Biochemist: The target is a DUF5615 domain-containing protein from the Terrabacteria group.

Target sequence: MRLLLDAHFDPAVARTLRERGHDVMAAVDLGPEVYQASDAELLEFAAAESRALVTRNVRDFVLLHAEWLAQERSHAGIILVHTRTIPQGERGAEIRALERLLRKPPAVDLADSVIWLRP

Starting nanobody, numbered sequentially: QVQLVESGGGLVQPGGSLRLSCAASGIISDTVLPGWYRQAPGKQRELVARSFDDGDTYYADSVKGRFTISRDNDKSTVYLQMNSLKPEDTAVYYCNILWLDDETGFLLASWGQGTQVTVSS

Backbone model:
Amino acid sequence: MRLLLDAHFDPAVARTLRERGHDVMAAVDLGPEVYQASDAELLEFAAAESRALVTRNVRDFVLLHAEWLAQERSHAGIILVHTRTIPQGERGAEIRALERLLRKPPAVDLADSVIWLRP
Amino acid sequence: QVQLVESGGGLVQPGGSLRLSCAASGIISDTVLPGWYRQAPGKQRELVARSFDDGDTYYADSVKGRFTISRDNDKSTVYLQMNSLKPEDTAVYYCNILWLDDETGFLLASWGQGTQVTVSS
Repeated sequence: MRLLLDAHFDPAVARTLRERGHDVMAAVDLGPEVYQASDAELLEFAAAESRALVTRNVRDFVLLHAEWLAQERSHAGIILVHTRTIPQGERGAEIRALERLLRKPPAVDLADSVIWLRP
Repeated sequence: QVQLVESGGGLVQPGGSLRLSCAASGIISDTVLPGWYRQAPGKQRELVARSFDDGDTYYADSVKGRFTISRDNDKSTVYLQMNSLKPEDTAVYYCNILWLDDETGFLLASWGQGTQVTVSS
């Protein structure tokens, strides 16, 4: 499983996961073309790289997912992070939850799917 | 088994009002994001409204200020109040509920069968 963290994530989260052997990139490390991209452009980039997109922006990415399904466009998965269960800025909690998912991924492919990250 | 049943459609004059209802059964989830789509003849299905679990809402620009999505969690029912109806609102309206499968973590979608709304000029 390959991940892209949106610009709201501290790149240290991605760096720690990479140091532990996981394929995780942060948008903020990929230059302004990526981290300043619109939500649609970011999902396009993630899809082209076969990366599931990790985001806290539930509203905009639920809407974008629905739009892509209506247009028969494909993505490699969207992983929603709920601030009530994994508070923003709690890097340890973010790392633990993402690593748990990476070590035991769903049996089904995340393509064209939306999942909620479990704490 | 999840079932969504819409009601409340019909024929109405321009400027009139309708309230659509979507009775949901079989959804067991802490996270439920109800929505309404519509599809006019010869057009693609479009999202009209969606309610989010933080109280936020989405409305298509064409219906803002005229349509209101709401829910009654005790009755497991989603509503779309449609006011100031225009001929352009004529479509089949579909209830669509996104909900979290607590066991898998997947956000699943369930659809109703649709209810016709006709606004005659």

Structural biologist: Every structure and binding outcome here is a computed prediction, not a measurement.

Biochemist: The first trial pairs F106I with L107S in the binder's CDR3. What do the original residues touch?

Structural biologist: F106 lies against target P106, V108, L110, S113 and I115, while L107 contacts target V114 and hydrogen-bonds with it, backbone to backbone. The pair ranks about the same, so the start remains the working design. I106 meets target L101, P106 and I115, and S107 meets I115 and W116. The CDR3 backbone pairing and some other polar contacts go, perhaps offset by new packing against target W116 and A66.

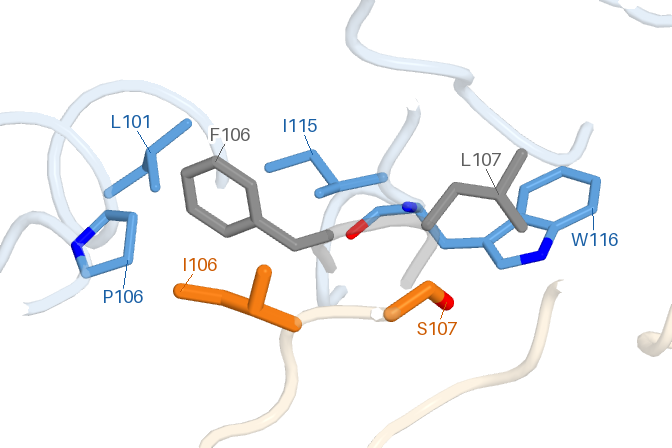
F106I and L107S near target L101, P106, I115 and W116, with the old binder overlaid on the new pose, old side chains gray, new ones orange and target residues blue. In every panel, a dashed line is a polar contact in that particular model; only those that persist from model to model count as bonds in the text.

Biochemist: What about L33G with F106M?

Structural biologist: L33, in CDR1, only grazes target V62, and F106 occupies its largely hydrophobic patch. This variant ranks far worse. It has no reliable predicted placement, so I can't assign the loss to either mutation.

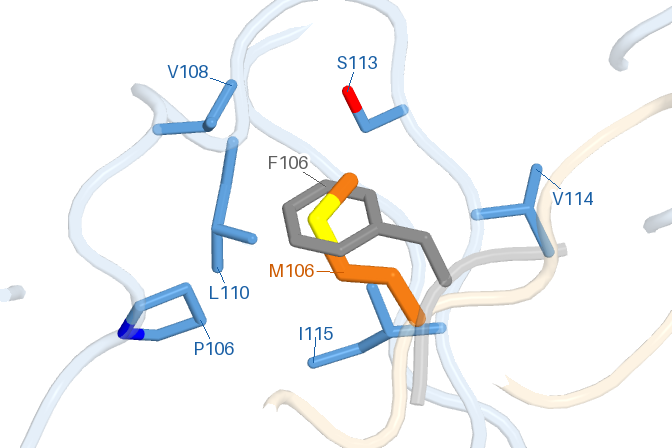
F106M with target P106, V108, L110 and S113 through I115.

Biochemist: And T31V with L33F, both in CDR1?

Structural biologist: T31 just brushes target W116, as L33 does V62. Together the mutations are predicted to improve binding greatly, and both enter the working design. V31 rests against W116, and F33 reaches target V58, V62 and W116. They probably bury more nonpolar surface, though their separate contributions are unknown.

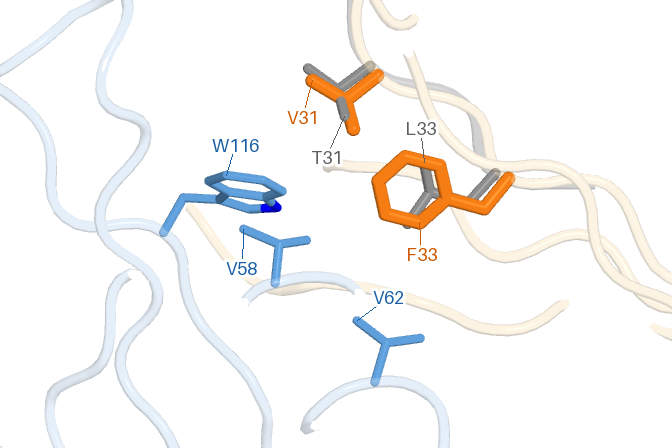
T31V and L33F beside target V58, V62 and W116.

Biochemist: How does F33R with G105M fare?

Structural biologist: F33 spans those three hydrophobic residues, and G105, in CDR3, makes a backbone hydrogen bond with target W116. The variant is far inferior by the score, with no dependable pose. Burying a charge or crowding the glycine's position could each be responsible.

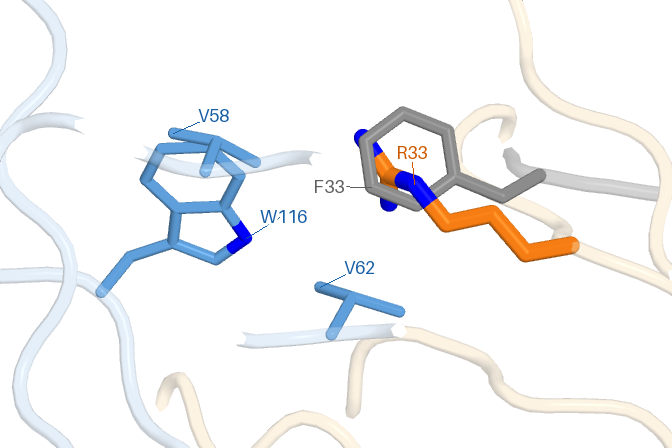
F33R with target V58, V62 and W116.

Biochemist: Next are Y58A in CDR2 and L107F in CDR3.

Structural biologist: Binder Y58 leans on target L63, and L107 sits against V114. The combination ranks much worse. A58 still touches L63, and F107 keeps the V114 contacts while adding target L80 and W116, but binder F33 loses W116. A smaller side chain at 58 and competition between the rings are both plausible costs.

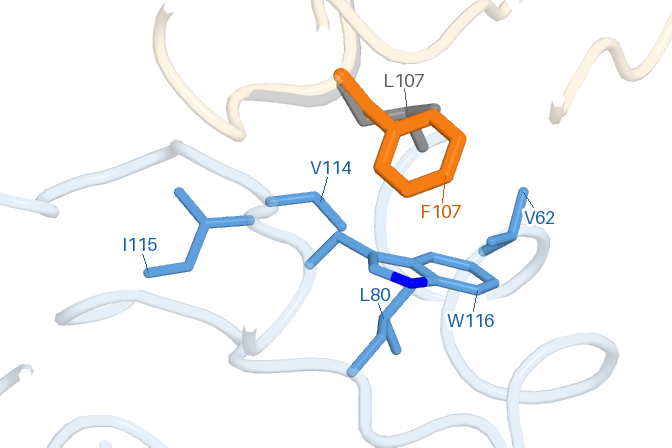
L107F among target V62, L80, V114, I115 and W116.

Biochemist: What does D56A do in CDR2?

Structural biologist: D56 forms a salt bridge with target R59. The mutation is predicted to impair binding. Alanine still touches R59 and binder D54 takes over the salt bridge, but the backbone hydrogen bond from binder T57 to R59 disappears. The original aspartate seems to hold that arginine better.

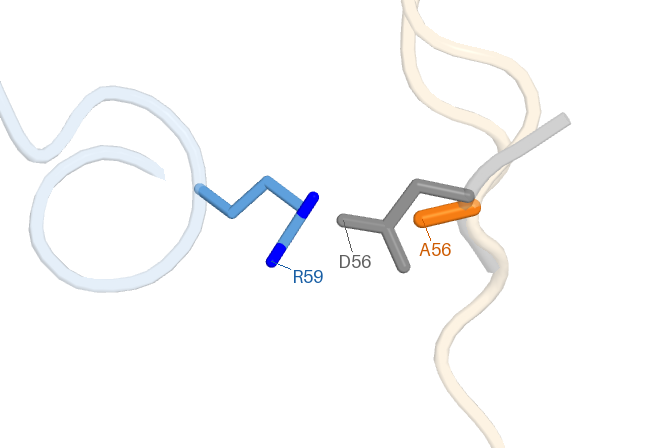
D56A beside target R59.

Biochemist: Back in CDR1, what about V31N?

Structural biologist: V31 lies on the ring of target W116. With asparagine, the design ranks far worse. N31 makes no lasting target contact, probably because a polar amide is a poor partner for that aromatic surface.

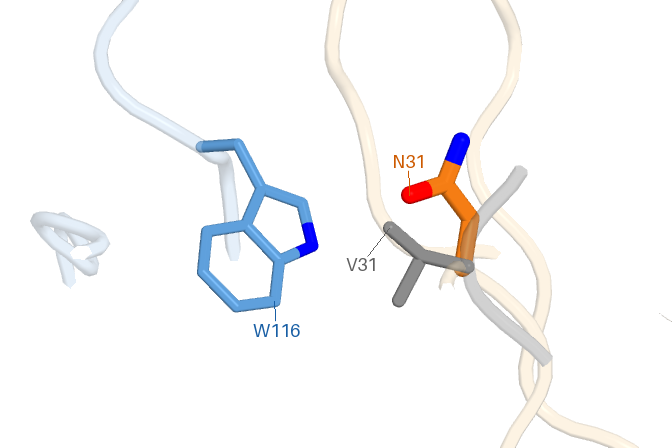
V31N beside target W116.

Biochemist: And D54G, in CDR2?

Structural biologist: In the working design, D54 has no persistent contact with the target. The score is essentially unchanged, and the mutation isn't kept. Glycine makes no steady contact either, so this side chain appears to contribute little here.

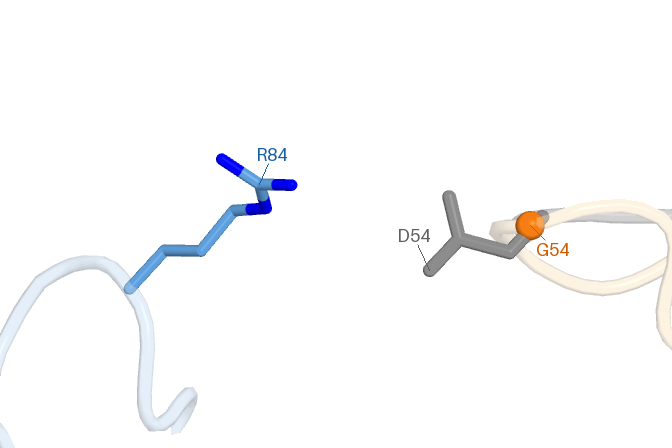
D54G with target R84.

Biochemist: What happens with F106R?

Structural biologist: F106 covers the target patch running from P106 to I115. Arginine is far inferior by the score. It hydrogen-bonds to target S113 and the backbone of V108 and D109, but of the old packing only I115 remains. Those bonds apparently don't repay the lost hydrophobic contact and the cost of taking a charge out of water.

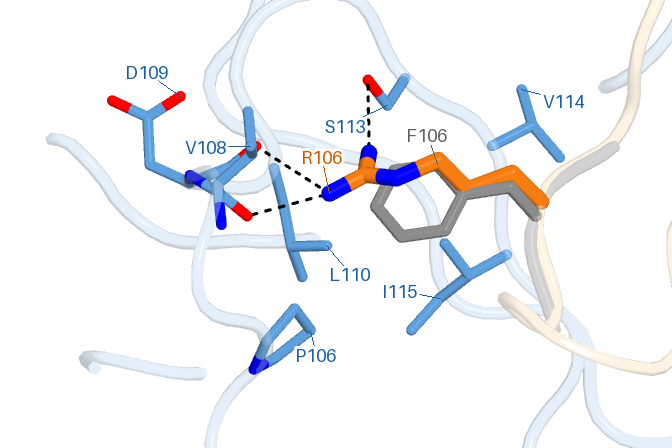
F106R against target P106, V108 through L110 and S113 through I115.

Biochemist: How about F33I?

Structural biologist: F33 connects target V58 and V62, on a helix, with W116, on a strand. Isoleucine is predicted to impair binding severely. It holds no steady target contact, although binder L107 now touches W116. Being hydrophobic seems insufficient: like the starting leucine, isoleucine probably lacks the ring's reach.

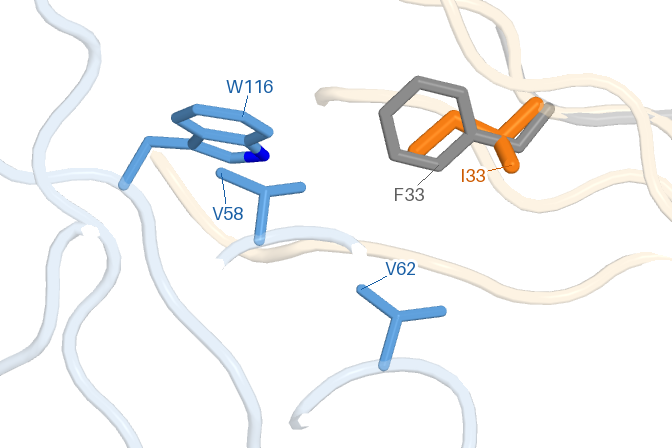
F33I with target V58, V62 and W116.

Biochemist: And F33P at the same position?

Structural biologist: It replaces the same ring against target V58, V62 and W116, and ranks far worse. The complex is too uncertain to read contacts from. Proline is short and constrains the backbone, and either property might matter.

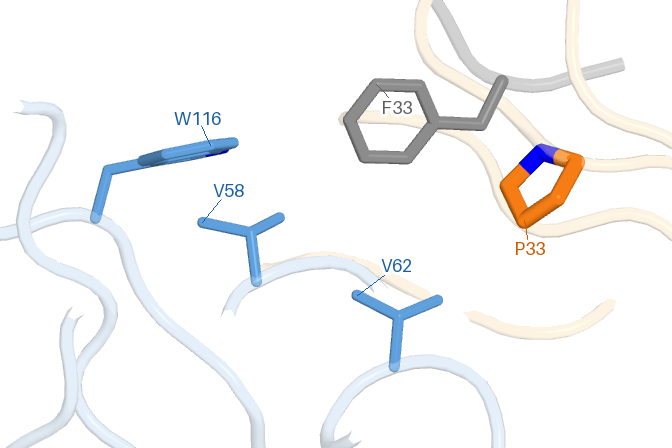
F33P with target V58, V62 and W116.

Biochemist: What does L107F do by itself?

Structural biologist: L107 has its side-chain contact and backbone bond with target V114. The variant ranks worse. Again F107 keeps both and adds target L80 and W116, while binder F33 loses W116, so the new ring may displace a more useful contact. The drop is smaller than with Y58A included, suggesting that the tyrosine contributes too.

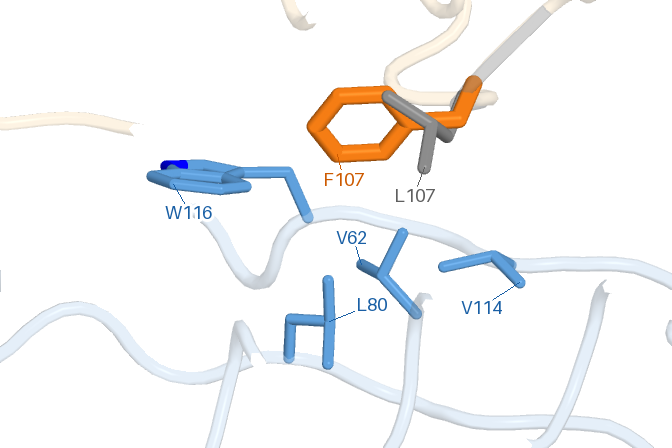
L107F among target V62, L80, V114 and W116.

Biochemist: F52Y adds a hydroxyl in CDR2. What is the effect?

Structural biologist: F52 nestles against target R59, V62 and L63. Tyrosine comes out far inferior by the score. It loses L63, and binder T57 loses its backbone bond to R59, though binder D56 gains packing there. The hydroxyl probably fits poorly and shifts the loop against the helix.

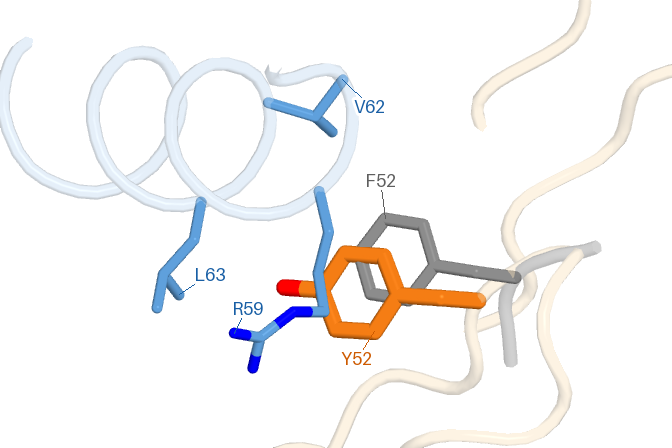
F52Y against target R59, V62 and L63.

Biochemist: What about its neighbour, with D53L?

Structural biologist: D53 initially bonded to target H82 and R84, but in the working design it only skims H82. Leucine is predicted to improve binding and is carried forward. It settles against target H82 and W116, and binder D102 gains a salt bridge with target R118. A nonpolar side chain likely suits those rings better than an underused charge.

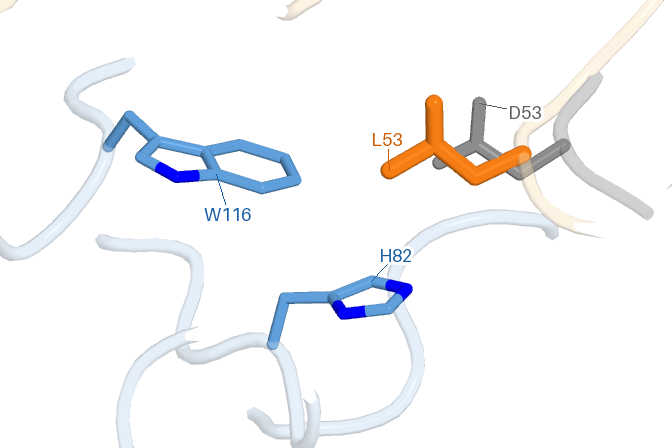
D53L beside target H82 and W116.

Biochemist: How does F106N compare with that working design?

Structural biologist: F106 still contacts target P106, V108, L110, S113 and I115. The variant ranks much worse. Asparagine only brushes target S113, V114 and I115, and is presumably too small and polar to cover the patch.

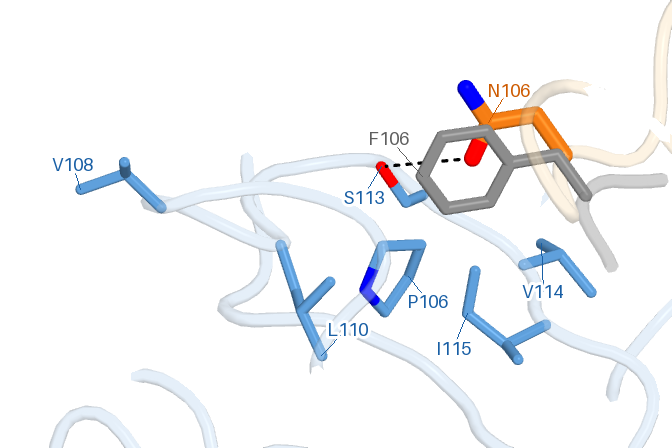
F106N with target P106, V108, L110 and S113 through I115.

Biochemist: And L100V, in CDR3?

Structural biologist: L100 presses against target W116. Valine is superior by the score and joins the working design. It keeps the W116 contact, while binder F33 loses target V62. The contacts don't explain the gain.

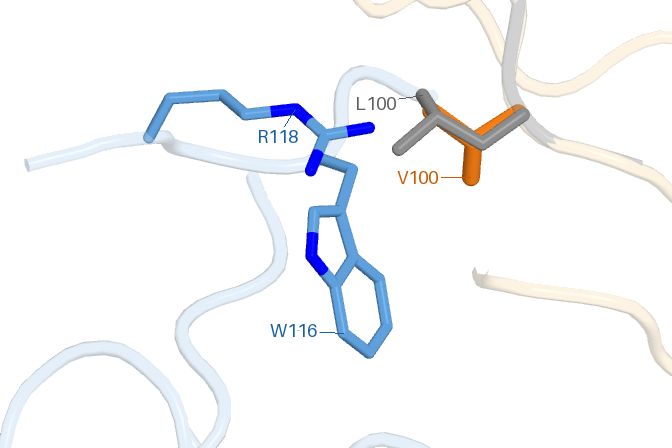
L100V near target W116 and R118.

Biochemist: What about D56G with F106W?

Structural biologist: D56 pairs with target R59, and F106 fills its usual patch. These mutations are predicted to impair binding greatly, so neither is kept. G56 hardly reaches R59, and W106 retains the patch except for target I115. The missing salt bridge and the bulkier ring could both contribute.

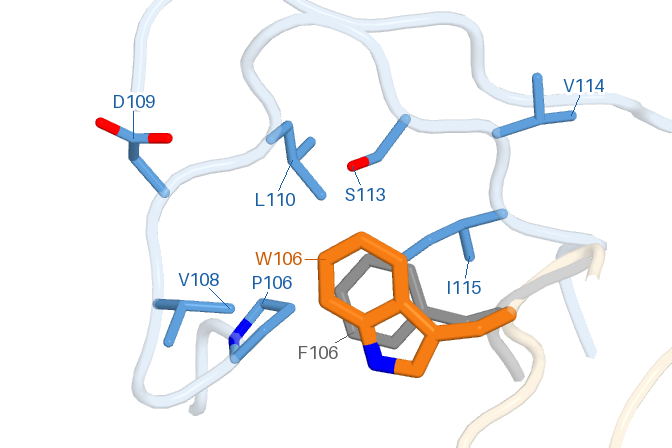
F106W against target P106, V108 through L110 and S113 through I115.

Biochemist: Which design is best overall?

Structural biologist: The one carrying T31V, L33F, D53L and L100V. It ranks far better than the start, with a confidently predicted interface.

Its sequence is: QVQLVESGGGLVQPGGSLRLSCAASGIISDVVFPGWYRQAPGKQRELVARSFLDGDTYYADSVKGRFTISRDNDKSTVYLQMNSLKPEDTAVYYCNILWVDDETGFLLASWGQGTQVTVSS

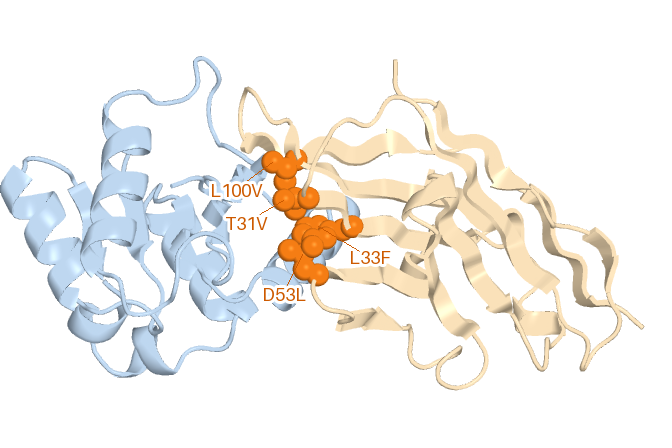
The final complex, with the target pale blue, the binder pale orange and side chains that differ from the start as orange spheres.

Biochemist: So what does this target want from a binder?

Structural biologist: The predictions favor a nonpolar cluster around target W116, supplied by binder V31, F33, L53 and V100. Position 33 does best with phenylalanine, while 31 and 100 suit a compact valine.

Along the target strand, they favor backbone pairing from binder G105 and L107 to W116 and V114, with a hydrophobic side chain at 106 covering the adjacent patch. Phenylalanine serves well there, though isoleucine holds level when combined with L107S.

At the helix, they favor binder F52 and Y58 against target L63, with D56 and the T57 backbone holding target R59. Binder D102 and D54 also pair with target R118 and R84 in the final model, although D54 seemed dispensable earlier.

The changes to avoid, by these predictions, are asparagine at binder position 31, arginine or asparagine at 106, isoleucine or proline at 33, a hydroxyl on the ring at 52, phenylalanine at 107 and loss of the acid at 56.